# Reading a nanobody interface, swap by swap

An isoleucine in a surface loop was the landmark of this site. It offered a greasy side chain, with polar asparagines just before it and helices nearby. The target was a HEPN domain-containing protein from Segatella, possibly just one domain of it.

Target sequence: MKNGYVETAANRLYYAAYYAVSALLISYKYEASTHNGVIQMFGKVFLRNNIIDKKYGKTFNQLFSLRLTGDYEDRHILDMETEVLPLVEPAKELIDLVSEMAKKQLKELTL

The starting nanobody: QVQLQESGGGLVQAGGSLRLSCAASGYTFSRLNLGWYRQAPGKEREFVAAILGVGHTNYADSVKGRFTISRDNAKNTVYLQMNSLKPEDTAVYYCAAIRVAYPEIIYWGQGTQVTVSS

In silico complex, binder last:
């Protein structure tokens, strides 16, 4: 019912961020084929050296946690107002930054 | 090979200002992500500020609102404007560069001393 829509929204928000981060990694010729692999490679390549603010790693991990909750057949019920909506703007910021970086990197590769 | 040359360090009284400069050569400047780190005596080097090739800036919490990083692509130079300086800002400041295409390799300058007296 209402809870199904919240889980769908959380999954869509996570996957939007996941695909954007994956595109950045691919543009730099890094490969990671699992969700954990993408998260860890993002941290290793971009967060540890402060290329990207560590707050975006926190955002990405929070979105991943929502995806785990939404993907499991358990009884945890996500609350849209307290668990999903607060991540919408941080997720947009992450996606915009990472997408812009990927676009610039792809221009460098086509030189 | 990226080469970095810092300048602008010195002694300044608390509340004062300094502007650090770092000239980069040996690589296309617009394809560098640039930043500043600092190391105080007896402490580990810490991140201060970064400016990406795409223009996005990132600051350590301890300097937000007081320090401004900028870049001048025509002069191949990155700047750190440091305002409202405090004694705890005393450190050797290092320019850092990362090539956008090879983010695992960090190039470092020699460092410039900043000393803030109370």
């Amino acid at each position: 019912m209402k809870n199904g829509y919240v889980e769908t929204a959380a999954n869509r928000l996570y996957y939007a961020a996941y695909y954007a981060v994956s595109a950045l990694l691919i543009s730099y010729k890094y490969e990671a084929s699992t969700h954990n692999g993408v998260i860890q490679m993002f941290g290793k390549v971009f967060l540890r050296n402060n290329i990207i603010d560590k707050k975006y790693g926190k955002t990405f991990n929070q979105l991943f946690s929502l995806r785990l909750t939404g993907d499991y057949e358990d009884r945890h019920i996500l609350d849209m107002e307290t668990e999903v909506l607060p991540l919408v703007e941080p997720a947009k910021e992450l996606i915009d930054l990472v997408s812009e970086m990927a676009k610039k990197q792809l221009k460098e590769l086509t030189l | 090979q990226v080469q970095l040359q810092e300048s602008g360090g010195g002694l300044v009284q608390a509340g004062g200002s300094l502007r650090l400069s770092c000239a980069a050569s040996g690589y296309t400047f617009s394809r560098l992500n640039l930043g500043w780190y600092r190391q105080a005596p007896g402490k580990e080097r810490e991140f201060v500020a970064a400016i990406l090739g795409v223009g996005h800036t990132n600051y350590a919490d301890s300097v937000k609102g007081r320090f401004t990083i900028s870049r001048d692509n025509a002069k191949n130079t990155v700047y750190l404007q440091m305002n409202s300086l405090k004694p705890e800002d005393t450190a050797v400041y290092y320019c850092a560069a990362i090539r956008v295409a090879y983010p695992e390799i960090i190039y470092w300058g020699q460092g410039t001393q900043v000393t803030v007296s109370s």

Residues were numbered sequentially along each chain, not by an antibody scheme. That made our isoleucine the target's I51. Each round tried a swap on the incumbent, the best design so far. However believable they seem, the structures and binding effects here were all computed, never measured.

## Round 1: N33S

We began in CDR1, where the binder's N33 only grazed the target's I51. With serine there, the modelled interface improved greatly, and N33S was carried forward.

S33 rested against that isoleucine. Elsewhere, the binder's H56 gained a hydrogen bond to its backbone, and the binder's K64 formed a salt bridge with the target's D53, although the binder's D61 also approached that like charge. Perhaps the smaller side chain let the whole nanobody settle differently.

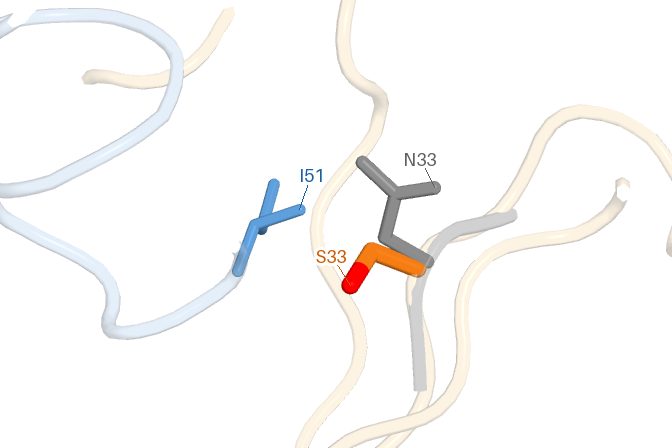
N33S beside the target's I51, with the old binder laid onto the new pose: old side chain gray, new one orange, target residues blue. Here and below, any dashes link polar atoms that lie close in one sampled model; the description keeps to bonds found in a majority of the models.

## Round 2: L52I

In CDR2, the binder's L52 leaned on the target's I51. Its isomer, isoleucine, was expected to make a much weaker binder, and the incumbent stayed.

The new side chain touched the target's Y28 as well as I51, but the binder's A101 lost its backbone hydrogen bond to the target's Y30. Isoleucine branches right beside the backbone, and that shape may have fitted poorly here.

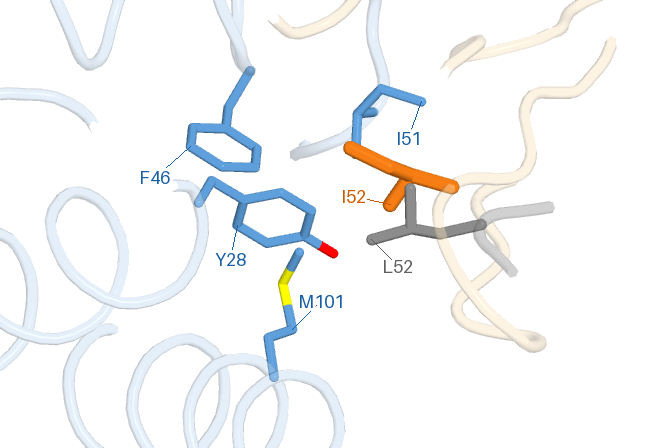
L52I with the target's Y28, F46, I51 and M101.

## Round 3: L52N

The same leucine, lying against the target's I51, next became a polar asparagine. Predicted binding was stronger, and the design with N33S and L52N became the incumbent.

N52 hydrogen-bonded to the backbone of the target's I51. Contacts seen in the starting design also returned: the binder's S30 with the target's K104, and the binder's R31 with the target's E108. The binder's Y37 and H56 gave up hydrogen bonds to the target's backbone. The likely lesson was that a hydrophobic residue also offers polar backbone atoms, and an amide suited them.

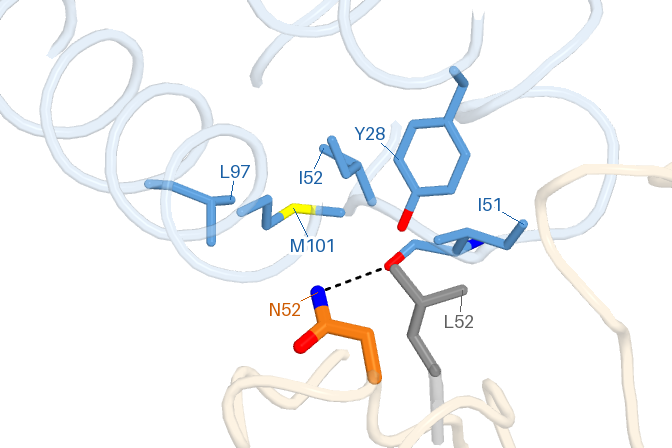
L52N with the target's Y28, I51, I52, L97 and M101.

## Round 4: S30D

Back in CDR1, the binder's S30 used its backbone to hydrogen-bond with the target's K104. Aspartate left predicted binding about the same and was not kept.

D30 formed a salt bridge with that lysine, but also sat near the target's negative E108. Attraction and repulsion may have cancelled.

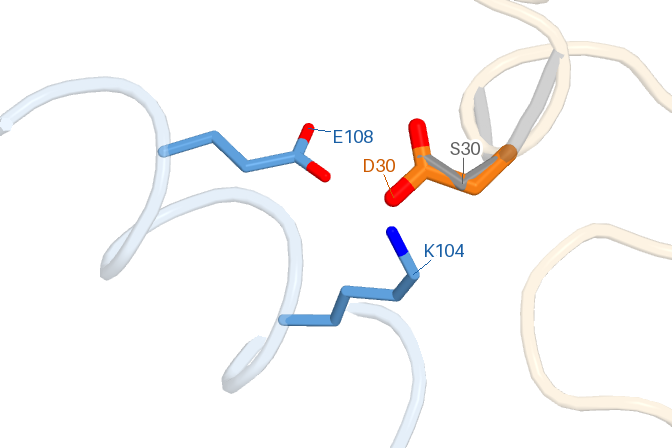
S30D with the target's K104 and E108.

## Round 5: Y102F

In CDR3, the binder's Y102 just brushed the target's Y30, and this swap removed its hydroxyl. The modelled interface neither improved nor deteriorated appreciably, so tyrosine stayed.

F102 lay against the target's Y30, and the binder's E104 gained a hydrogen bond to the target's N49. However, the binder's A50, V100 and P103 each lost contact at some point on the target. It looked like an even trade.

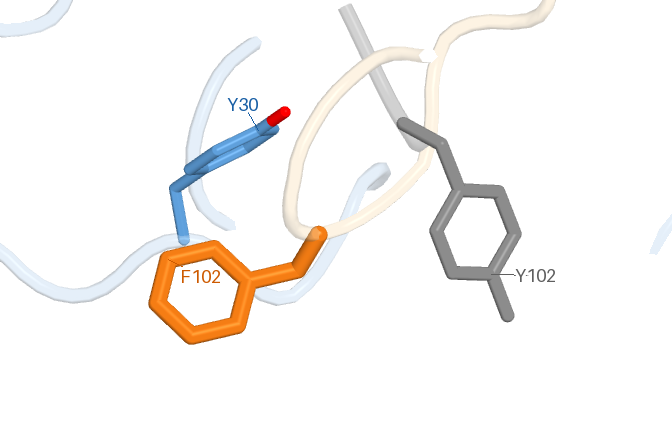
Y102F beside the target's Y30, with the old binder laid onto the new pose.

## Round 6: R31I

The binder's R31, in CDR1, lay along the target's E108 and formed a salt bridge with it. With isoleucine instead, the design was less likely to bind, by the model, and was set aside.

I31 still touched the glutamate, but the salt bridge was gone, as was the hydrogen bond from the binder's S30 to the target's K104. A short, greasy side chain was probably a poor neighbor for this charged stretch of helix.

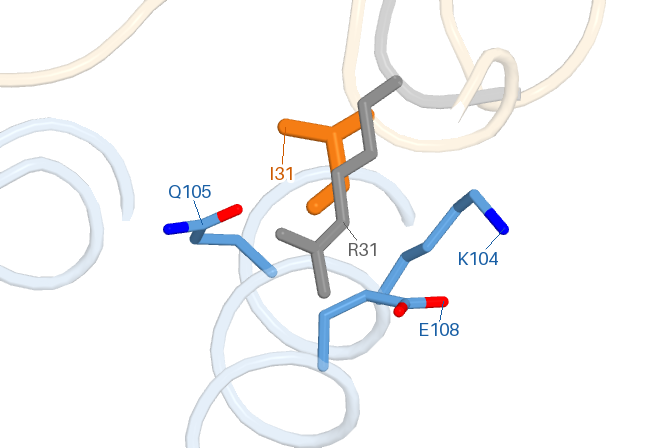
R31I with the target's K104, Q105 and E108.

## Round 7: N52V

Here valine replaced the binder's N52, which had been hydrogen-bonding to the backbone of the target's I51. The modelled interface deteriorated sharply, and asparagine stayed.

V52 touched that isoleucine, but its side chain could not make the bond. The binder's Y37 regained a hydrogen bond to the backbone of the target's N49, while CDR1 lost its contacts with the target's K104 and E108. Valine branches early, as isoleucine does, so shape may have compounded the loss of the amide.

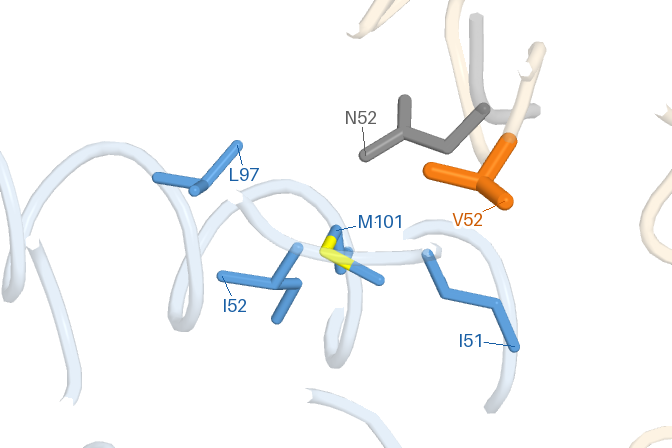
N52V with the target's I51, I52, L97 and M101.

## Round 8: R31K

We returned to the binder's R31, salt-bridged to the target's E108, and tried lysine. The result was expected to be about as strong a binder as the incumbent, which remained.

K31 touched the glutamate without a salt bridge. Taken with R31I, this suggested that a long, positive side chain mattered more than the bridge itself.

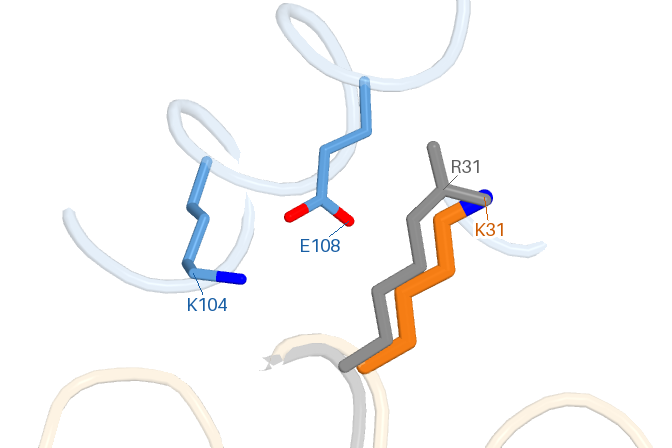
R31K with the target's K104 and E108.

## Round 9: S33T

The binder's S33 rested against the target's I51, and threonine added a methyl group to it. Predicted binding held steady, and serine was retained.

T33 made the same contact. Apparently there was room for the methyl, but little to gain from it.

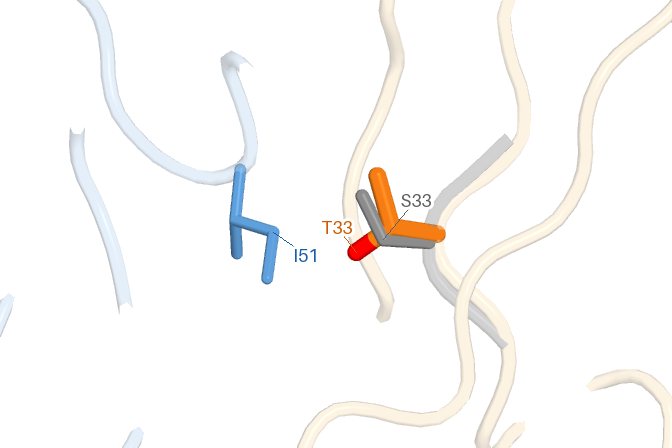
S33T beside the target's I51.

## Round 10: A101S

In CDR3, the backbone of the binder's A101 hydrogen-bonded to the target's Y30. Serine made the design no more or less likely to bind, by the model, and was not adopted.

S101 kept the bond, as one might expect when the backbone supplies it. The binder's Y102 and E104 gained contacts with that same tyrosine, while the binder's V100 lost its bond there and other packing lapsed. The changes seemed to balance.

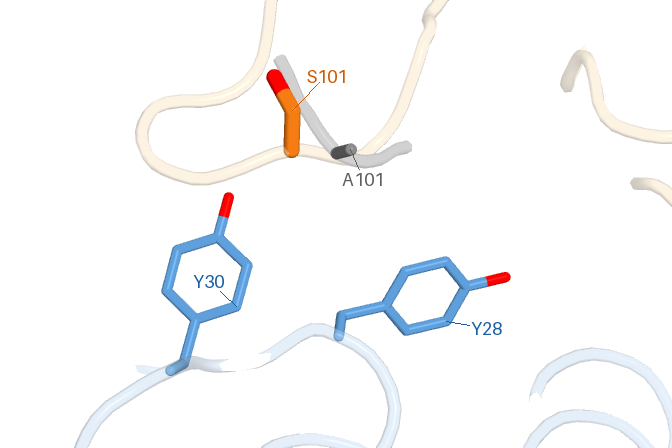
A101S with the target's Y28 and Y30.

## Round 11: S33A

This swap took the hydroxyl off the binder's S33, next to the target's I51. The modelled interface was essentially as good as before, and the incumbent stood.

A33 still met the isoleucine, so the hydroxyl appeared dispensable. Serine, threonine and alanine had fared alike, pointing to small size as their advantage over asparagine.

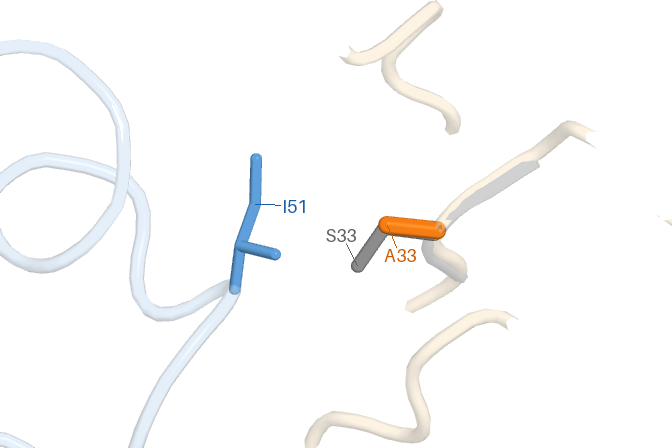
S33A beside the target's I51.

## Round 12: Y102L

The binder's Y102, in only faint contact with the target's Y30, became leucine. There was no real shift in predicted binding, and the swap was dropped.

L102 nestled against that tyrosine, while the binder's S30 and V100 lost backbone hydrogen bonds. This position did not seem to need an aromatic ring.

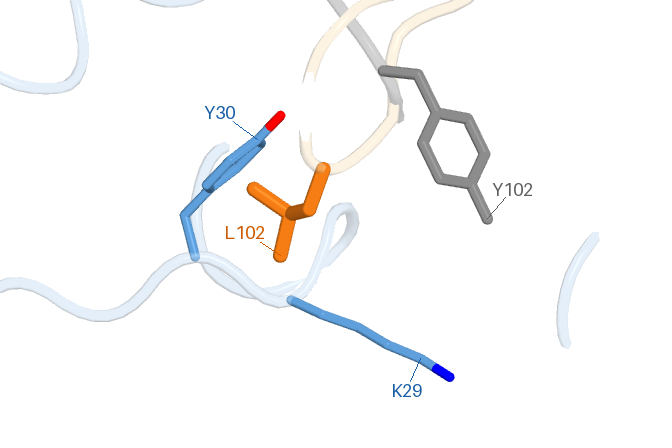
Y102L with the target's K29 and Y30, the old binder laid onto the new pose.

## Round 13: V100F

The binder's V100, in CDR3, sat against the target's Y28, F46 and I51, with its backbone hydrogen-bonded to the target's Y30. Phenylalanine was expected to give a weaker binder, so valine stayed.

F100 kept the target's Y28 and I51 and reached its M101, but lost F46 and the hydrogen bond. The ring was probably too bulky to sit where valine had, and may have displaced the loop.

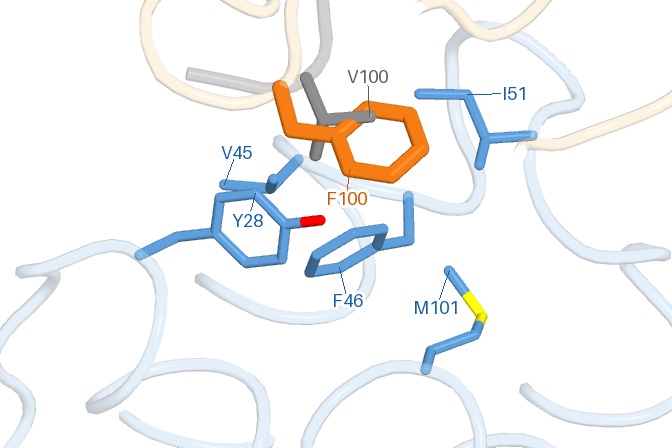
V100F with the target's Y28, V45, F46, I51 and M101.

## Round 14: A101Y

Next, a large tyrosine replaced the binder's A101, whose backbone bonded to the target's Y30. By the model, the design was about as likely to bind as before, and alanine was kept.

Y101 spread across the target's Y28, K29 and L109, and the binder's Y102 formed a backbone hydrogen bond with the target's Y28. In exchange, the bond from position 101 disappeared, and the binder's P103 let go of the target's V45 and N49. The loop seemed to have found a different but equivalent grip.

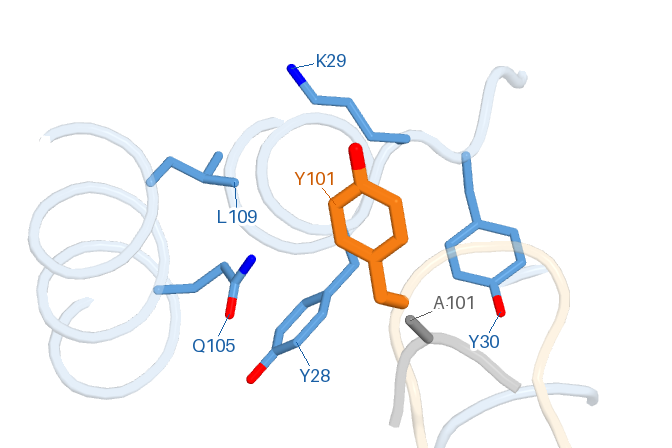
A101Y with the target's Y28, K29, Y30, Q105 and L109.

## Round 15: A50G

In CDR2, the binder's A50 touched the target's N50. Trimming it to glycine left the modelled interface on a par with the incumbent, which stayed.

G50 had no lasting contact with the target, so the methyl had presumably contributed little.

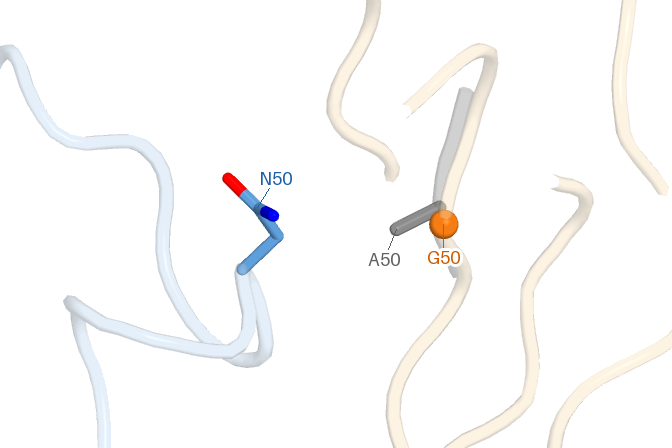
A50G beside the target's N50.

## Round 16: N58Y

The binder's N58, also in CDR2, hydrogen-bonded to the backbone of the target's N50 and touched its D53. With tyrosine, predicted binding was weaker, and the swap was discarded.

Y58 preserved those interactions and added packing against the target's N50 and I52, while the binder's A50 lost its contact. Since A50G had been tolerated, these contacts did not explain the decline.

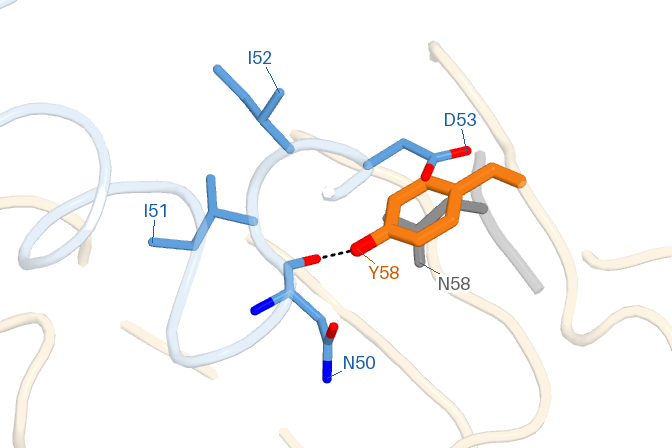
N58Y with the target's N50, I51, I52 and D53.

## The final design

The best design overall carried N33S and L52N. It was expected to be a much stronger binder than the start, although confidence in its modelled interface was only moderate.

Its sequence: QVQLQESGGGLVQAGGSLRLSCAASGYTFSRLSLGWYRQAPGKEREFVAAINGVGHTNYADSVKGRFTISRDNAKNTVYLQMNSLKPEDTAVYYCAAIRVAYPEIIYWGQGTQVTVSS

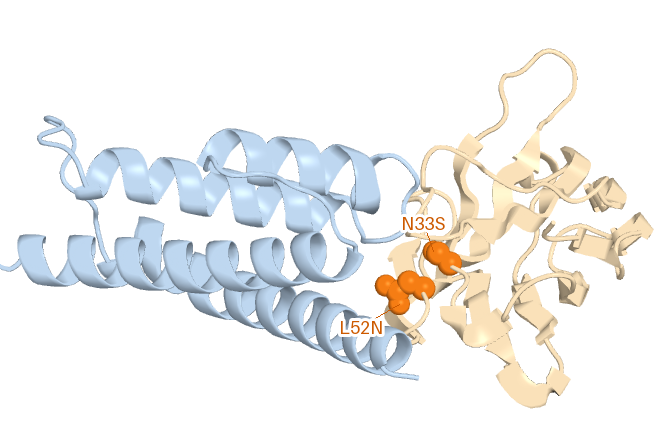
The whole final complex, with the target pale blue, the binder pale orange and the side chains that differ from the start as orange spheres.

## What this target wanted

The predictions favored a close fit around the target's I51. That meant a small residue at binder position 33, whether serine, threonine or alanine, and asparagine at 52 to engage the target's backbone. A compact valine at binder position 100 suited the hydrophobic patch of the target's Y28, F46 and I51.

Further out, they favored arginine or lysine at binder position 31, facing the target's E108, and asparagine at 58, beside the target's N50. The binder's Y37, F47, V54, H56, I98 and P103 also contacted the target but were never varied. Binder positions 30, 50, 101 and 102 tolerated the swaps tried.

The choices to avoid in the binder, by these predictions, were asparagine at 33, isoleucine or valine at 52, isoleucine at 31, phenylalanine at 100 and tyrosine at 58. Around this isoleucine, the model favored modest side chains and well-placed backbone hydrogen bonds over added bulk.